# Designing a minibinder against an Acinetobacter DUF7352 protein

The target is a DUF7352 domain-containing protein from Acinetobacter.

Target sequence: MRTILKFKLKVGPWIQEIEMPDCSSIIDIQMKNNELWLWAMCDVETTSVKKYEIACITTGGIFDIHFLYLKTLHLVNMGEDLVLHFFLKNP

Starting binder: NIKKKIDELEEKMKKLFEKEEVEFEFMGVEFKKKNNKLIVKVGDKEKEISGVSIKNTDRVFFEIMDAVPDKELSDMFLVVFYRMNGQ

In silico complex, binder last:
Amino acid sequence: MRTILKFKLKVGPWIQEIEMPDCSSIIDIQMKNNELWLWAMCDVETTSVKKYEIACITTGGIFDIHFLYLKTLHLVNMGEDLVLHFFLKNP
Amino acid sequence: NIKKKIDELEEKMKKLFEKEEVEFEFMGVEFKKKNNKLIVKVGDKEKEISGVSIKNTDRVFFEIMDAVPDKELSDMFLVVFYRMNGQ
């Protein structure tokens, strides 16, 4: 049995950790109400957790070939166009 | 003008990573770097950020943004980071 949960992310070009149930599957990342959110399918029966490393990489940035691509977002901040490429570092 | 301030902050941050010693004030926050150590002072509170180098710009910007209480200034650092490292 699965449910869909959302987890808040910090907006920025860095690696951050989020705790989710083990065996979760990330399905989307979006800006909603000026906040950055990640949605995942999570197993309702598991009690174990895992630290998922979410990387935000700039265009032209270098990253490990094994990073799992998740989503690219385009947003405007203070009149600047920002392009955020999100990856899961530890799939 | 917010664009002029962002341009100014970008130049100060470039020098912060390029030079061994830098001291400046920006929008009420004091920055003093000596060697690889940066002191960020907001009023009476100080935060020390060690290991400052071009190899860890993401961590350095994150720690600065975490130390700065003003949302607008924090967002300016985010924009500057993207200008220096993104397209």

All structures and outcomes here are model predictions, and none has been checked in the laboratory.

Trial 1. D58S/R83L/Q87F is predicted to bind worse than the starting design, which remains the parent, the best design so far. In the parent, binder D58 rests against target W14, binder R83 forms a salt bridge with target E80, and binder Q87 grazes target T59. The variant cannot be placed reliably on the target. Leucine could not keep the salt bridge, which may contribute, but any of the mutations could be responsible.

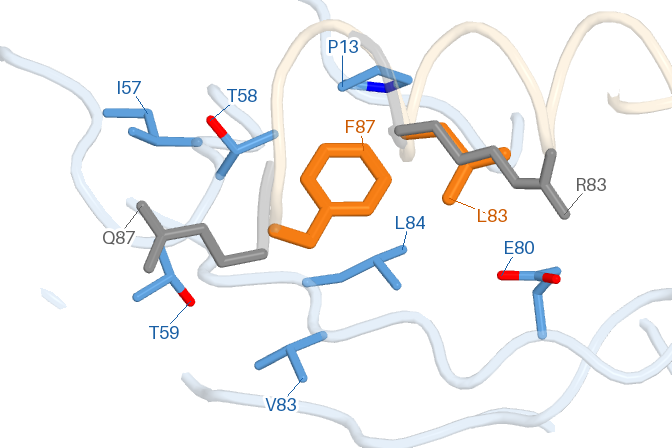
Q87F and R83L overlaid on the parent's pose, with old side chains in gray, new ones in orange and target residues, including T58, T59 and E80, in blue. In every panel, a dashed line is a polar contact in that particular model; only those that persist from model to model count as bonds in the text.

Trial 2. Q87N is predicted to boost binding and is carried forward. Where glutamine only brushed target T59, the shorter asparagine in this binder loop makes a backbone hydrogen bond with it, hydrogen bonds to the backbone of target D81 and V83, and lies against target L82. Both side chains end in an amide, so the benefit probably comes from where that group sits.

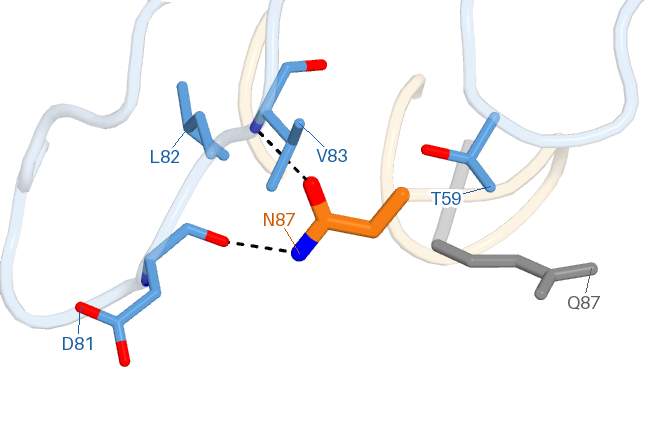
Q87N with target T59, D81, L82 and V83.

Trial 3. With D58N/R59Q/L78V, computed binding goes up, and the variant becomes the parent. In binder helix 3, L78 lay against target P13 and L82, whereas V78 meets target G12. Binder N58 and Q59 make no lasting contact with the target. Binder V79 gains contact with target M78 as binder I6 loses it. A smaller residue at position 78 may let the helix settle differently, though its effect is not isolated.

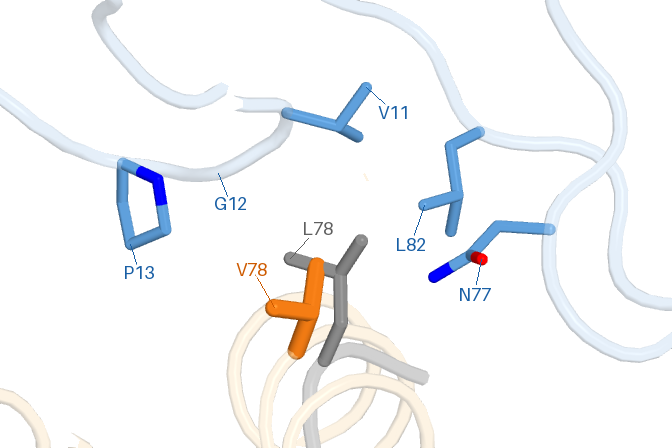
L78V with target V11, G12, P13, N77 and L82.

Trial 4. S50E/S74Q/V78L/N87Q is predicted to diminish binding and is dropped. Binder positions 50 and 74 stay out of steady contact, while the restored L78 trades target G12 for target L82. Binder Q87 touches target T59 but lacks the hydrogen bonds that asparagine made. Given trial 2, that reversal is a likely part of the cost.

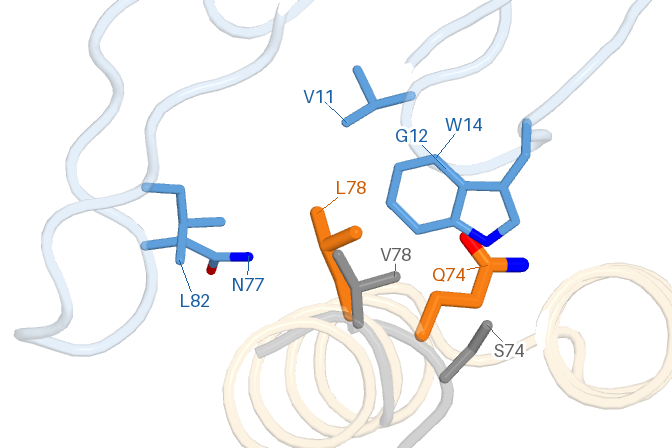
V78L and S74Q with target V11, G12, W14, N77 and L82.

Trial 5. For I6L/F62W/D75Q/M76F, predicted affinity is lower, so the parent stays. Binder L6, Q75 and F76 all touch target M78, and Q75 hydrogen bonds to target N77. Binder F62 met both target P13 and W14, but the larger tryptophan keeps only W14. Binder N87 also loses its backbone hydrogen bond with target T59. Either loss could matter, and neither isolates a culprit among the mutations.

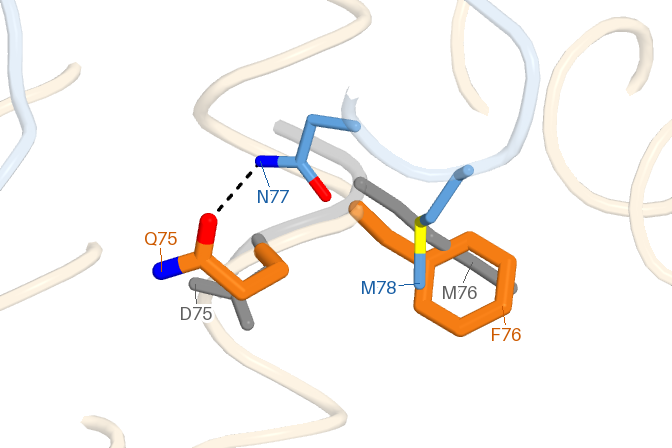
D75Q and M76F with target N77 and M78.

Trial 6. K4M/I6L/M65V/F81A is predicted to be advantageous, and the whole set is kept. Binder A81 retains the contact with target P13 but gives up target T58. Binder V65 stays on target W14, binder L6 sits more fully against target M78, and position 4 remains outside the interface. In helix 2, binder N58 now hydrogen bonds to the backbone of target P13, and binder F61 reaches target W14. Trimming bulky side chains may let this target loop nestle closer.

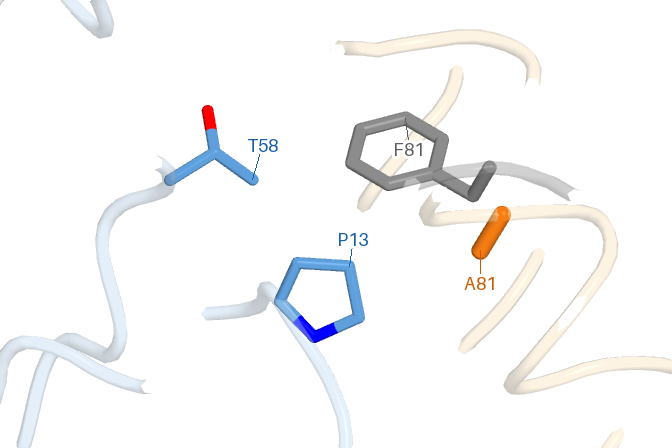
F81A with target P13 and T58.

Trial 7. F62V is predicted to be severely damaging and is discarded. The binder's phenylalanine spanned target K10, W14 and Q16, while valine reaches only W14. Binder V65 also slips off target W14, and binder N87 loses its backbone hydrogen bond with target T59. A short nonpolar side chain apparently gives up the ring's reach without offering any other interaction in return.

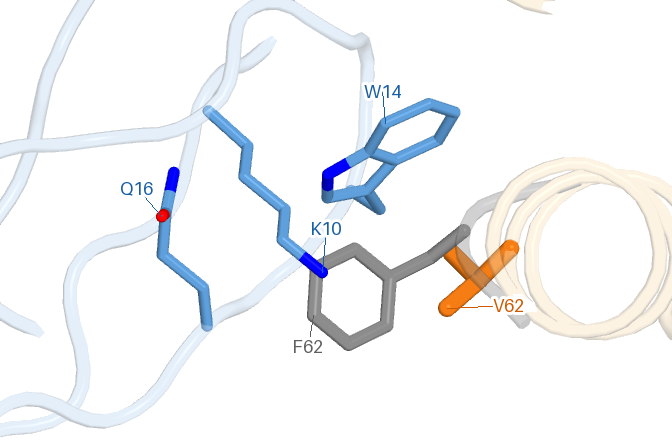
F62V with target K10, W14 and Q16.

Trial 8. With N58I/M76Y/R83K/G86T, computed binding goes down sharply, and the parent is retained. Binder I58 touches target W14 but cannot make asparagine's hydrogen bond to the backbone of target P13, and binder Y82 comes away from target G12 and P13. Binder Y76 still meets target M78, binder K83 still pairs with target E80, and binder T86 only skims the surface. The disturbed fit around target P13 is therefore a plausible cause.

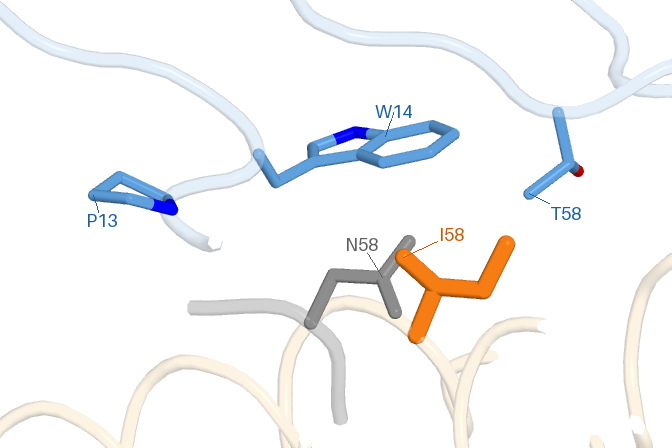
N58I with target P13, W14 and T58.

Trial 9. D75N is predicted to be tolerated, with essentially unchanged binding, and is not adopted. Like aspartate, the binder's asparagine lies against target N77 and M78, and it adds a backbone hydrogen bond with N77. The side chains are similar in shape, which suggests that the negative charge is dispensable here.

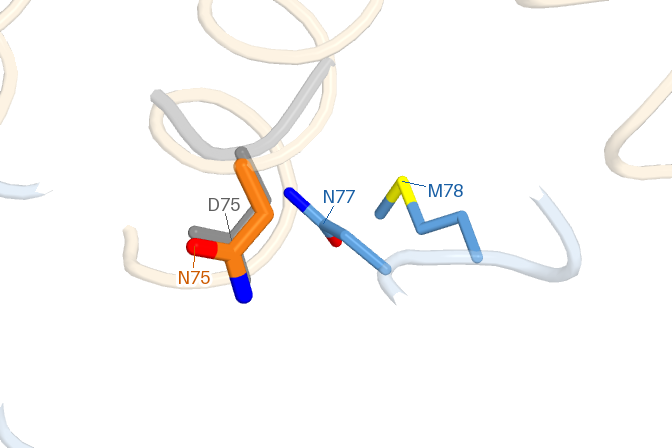
D75N with target N77 and M78.

Trial 10. I2Y/F62D/D66L/V78L is predicted to bind far worse and is set aside. Every mutation alters an interface residue: binder I2 touched target M78, binder F62 covered target K10, W14 and Q16, binder D66 formed a salt bridge with target K10, and binder V78 met target V11. No dependable bound structure emerges for the variant, so there are no new contacts to show which change matters most.

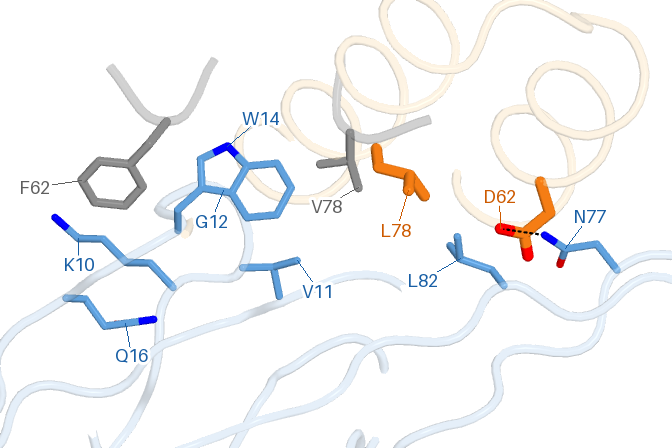
V78L and F62D with target residues including K10, V11, W14, Q16 and L82.

Trial 11. For Y82F, predicted affinity is higher, making this the new parent. Removing the hydroxyl costs the binder a hydrogen bond to the backbone of target V83, but the ring keeps target G12, P13, T58 and L82 and adds L84. Binder V79 gains target M78 and binder N85 gains target T58, although binder E72 leaves target M78 and binder N87 loses its bond with target T59. This largely nonpolar patch seems to suit a plain aromatic ring.

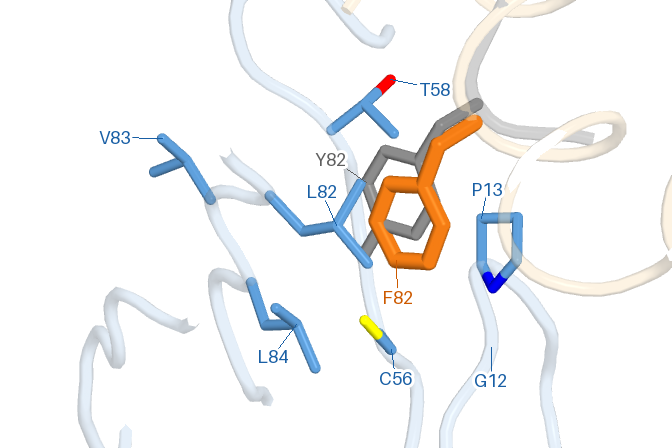
Y82F with target residues including G12, P13, T58, L82, V83 and L84.

Trial 12. F61L/D66P/V78M is predicted to diminish binding greatly and is not kept. In the parent, binder F61 leans on target W14, binder D66 pairs with target K10, and binder V78 touches target V11. The variant's position on the target is too uncertain to interpret. Proline removes the charge and may distort helix 2, but the other mutations could share the blame.

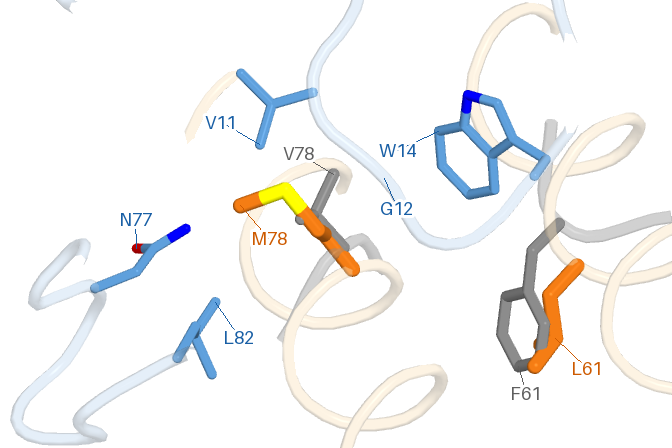
V78M and F61L with target V11, G12, W14, N77 and L82.

Trial 13. With F61M/F82V/N87H, predicted affinity is much lower, and the parent stands. Binder M61 loses target W14, binder V82 keeps only target T58 and L82, and binder H87 grazes target T59 in place of bonding to the backbone of target V83. The binder shifts, with its N58 moving from target P13 to target I57 and T58. Weakening several anchors together probably lets it slide.

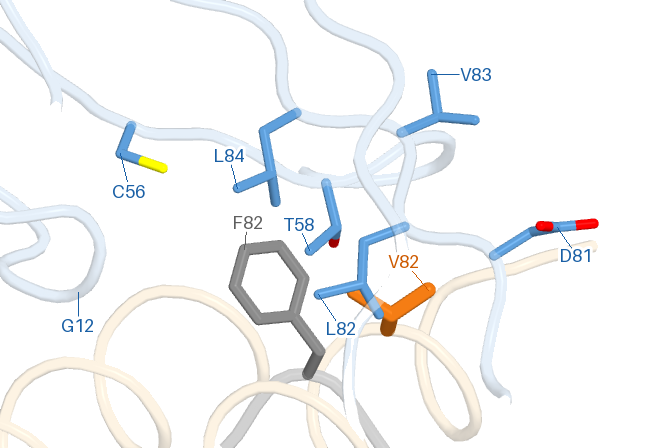
F82V with target residues including G12, T58, L82 and L84.

Trial 14. V79K is predicted to be damaging, so valine stays. Binder V79 fitted against target N77, M78 and E80. Lysine keeps the M78 contact and forms a salt bridge with target E80, but binder R83 loses its own bridge to that glutamate. The new charge seems merely to displace an existing partner while sacrificing some of valine's packing.

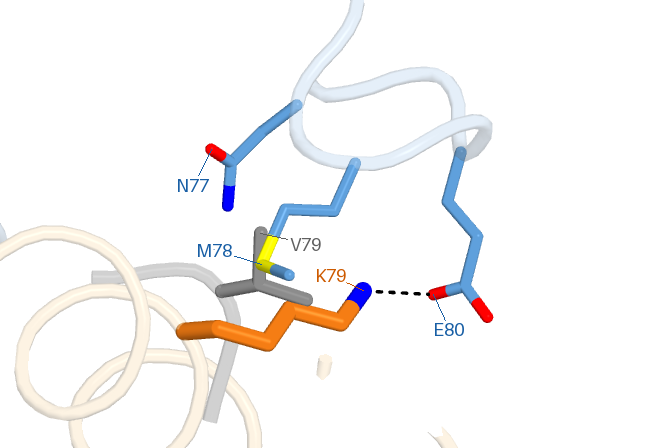
V79K with target N77, M78 and E80.

Trial 15. R83A is predicted to bind worse and is rejected. Alanine has neither the charge nor the length to pair with target E80, and it makes no stable contact of its own. Binder V79 also loses target E80, and binder L6 and N85 part from target M78 and T58, respectively. As in trial 14, the arginine's salt bridge appears to be worth keeping.

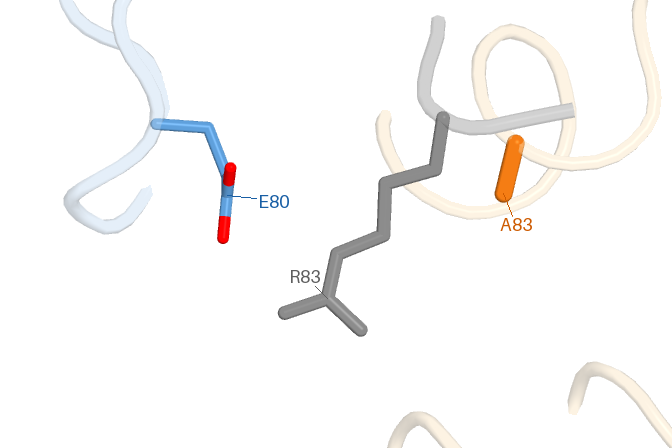
R83A with target E80.

Trial 16. F62D leaves computed binding about the same, and the parent keeps phenylalanine. Binder D62 still touches target W14 and, though it loses target Q16, makes a salt bridge and a backbone hydrogen bond with target K10. These polar contacts plausibly compensate for the ring in a way that valine could not. The parent has changed since trial 10, but this result suggests that F62D alone does not explain that loss.

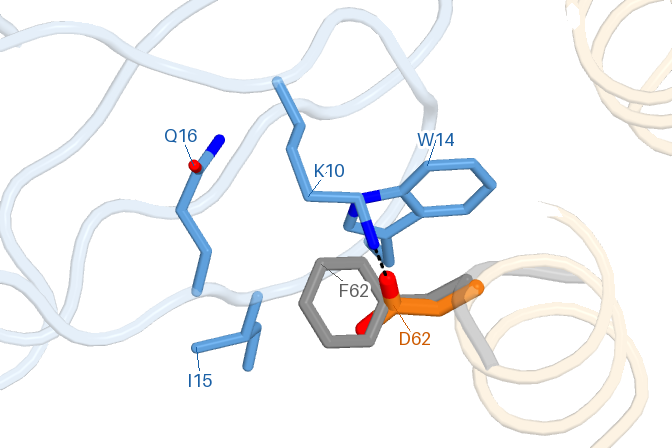
F62D with target K10, W14, I15 and Q16.

Trial 17. With F62R/D66L/D75T/M76Q, computed binding goes down, and the parent is unchanged. Binder R62 keeps target W14 but loses target K10 and Q16, while binder L66 touches target K10 without the former salt bridge. Binder T75 and Q76 both remain on target M78. Adding a positive charge and removing a negative one near the target's lysine is a likely, though not isolated, cause.

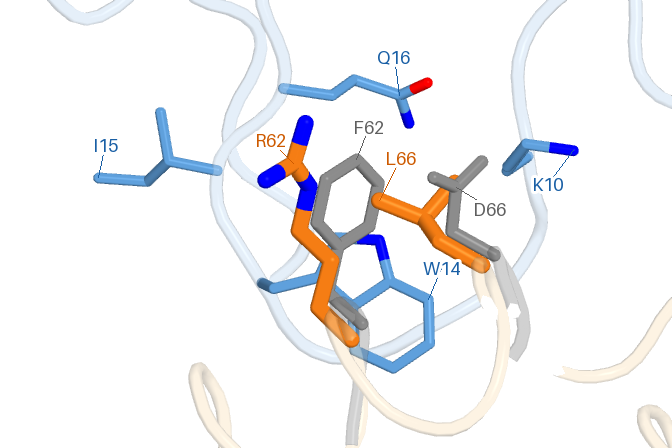
F62R and D66L with target K10, W14, I15 and Q16.

The best design overall comes from trial 11 and carries K4M/I6L/D58N/R59Q/M65V/L78V/F81A/Y82F/Q87N. It is predicted to bind far better than the start, with a confidently modelled interface.

Final binder: NIKMKLDELEEKMKKLFEKEEVEFEFMGVEFKKKNNKLIVKVGDKEKEISGVSIKNTNQVFFEIVDAVPDKELSDMFVVVAFRMNGN

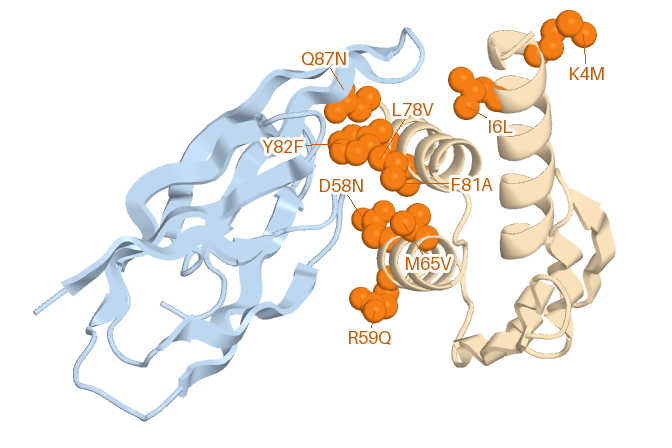
The final complex, with the target in pale blue, the binder in pale orange and side chains that differ from the start as orange spheres.

Against this target, the predictions favor nonpolar packing supported by well-placed polar groups. Binder position 82 does better with phenylalanine than tyrosine against target G12, P13, T58, L82 and L84. Binder F61, F62 and V65 gather around target W14, and position 62 accepts either phenylalanine or aspartate, both of which also engage target K10. Binder V79 joins I2, L6, D75 and M76 around target M78. Small side chains at binder positions 78 and 81 belong to favored combinations, though neither was tested alone.

Among polar contacts, the predictions favor binder R83 paired with target E80 and binder N87 bonded to the target's backbone. Binder N58 at target P13 and binder D66 at target K10 also look useful, on evidence from combined mutations only. The clearest things to avoid in the binder are valine at position 62, a competing lysine at 79, alanine at 83 and the longer glutamine at 87. Combinations that enlarge position 78 or remove the acid at 66 are also predicted to bind worse.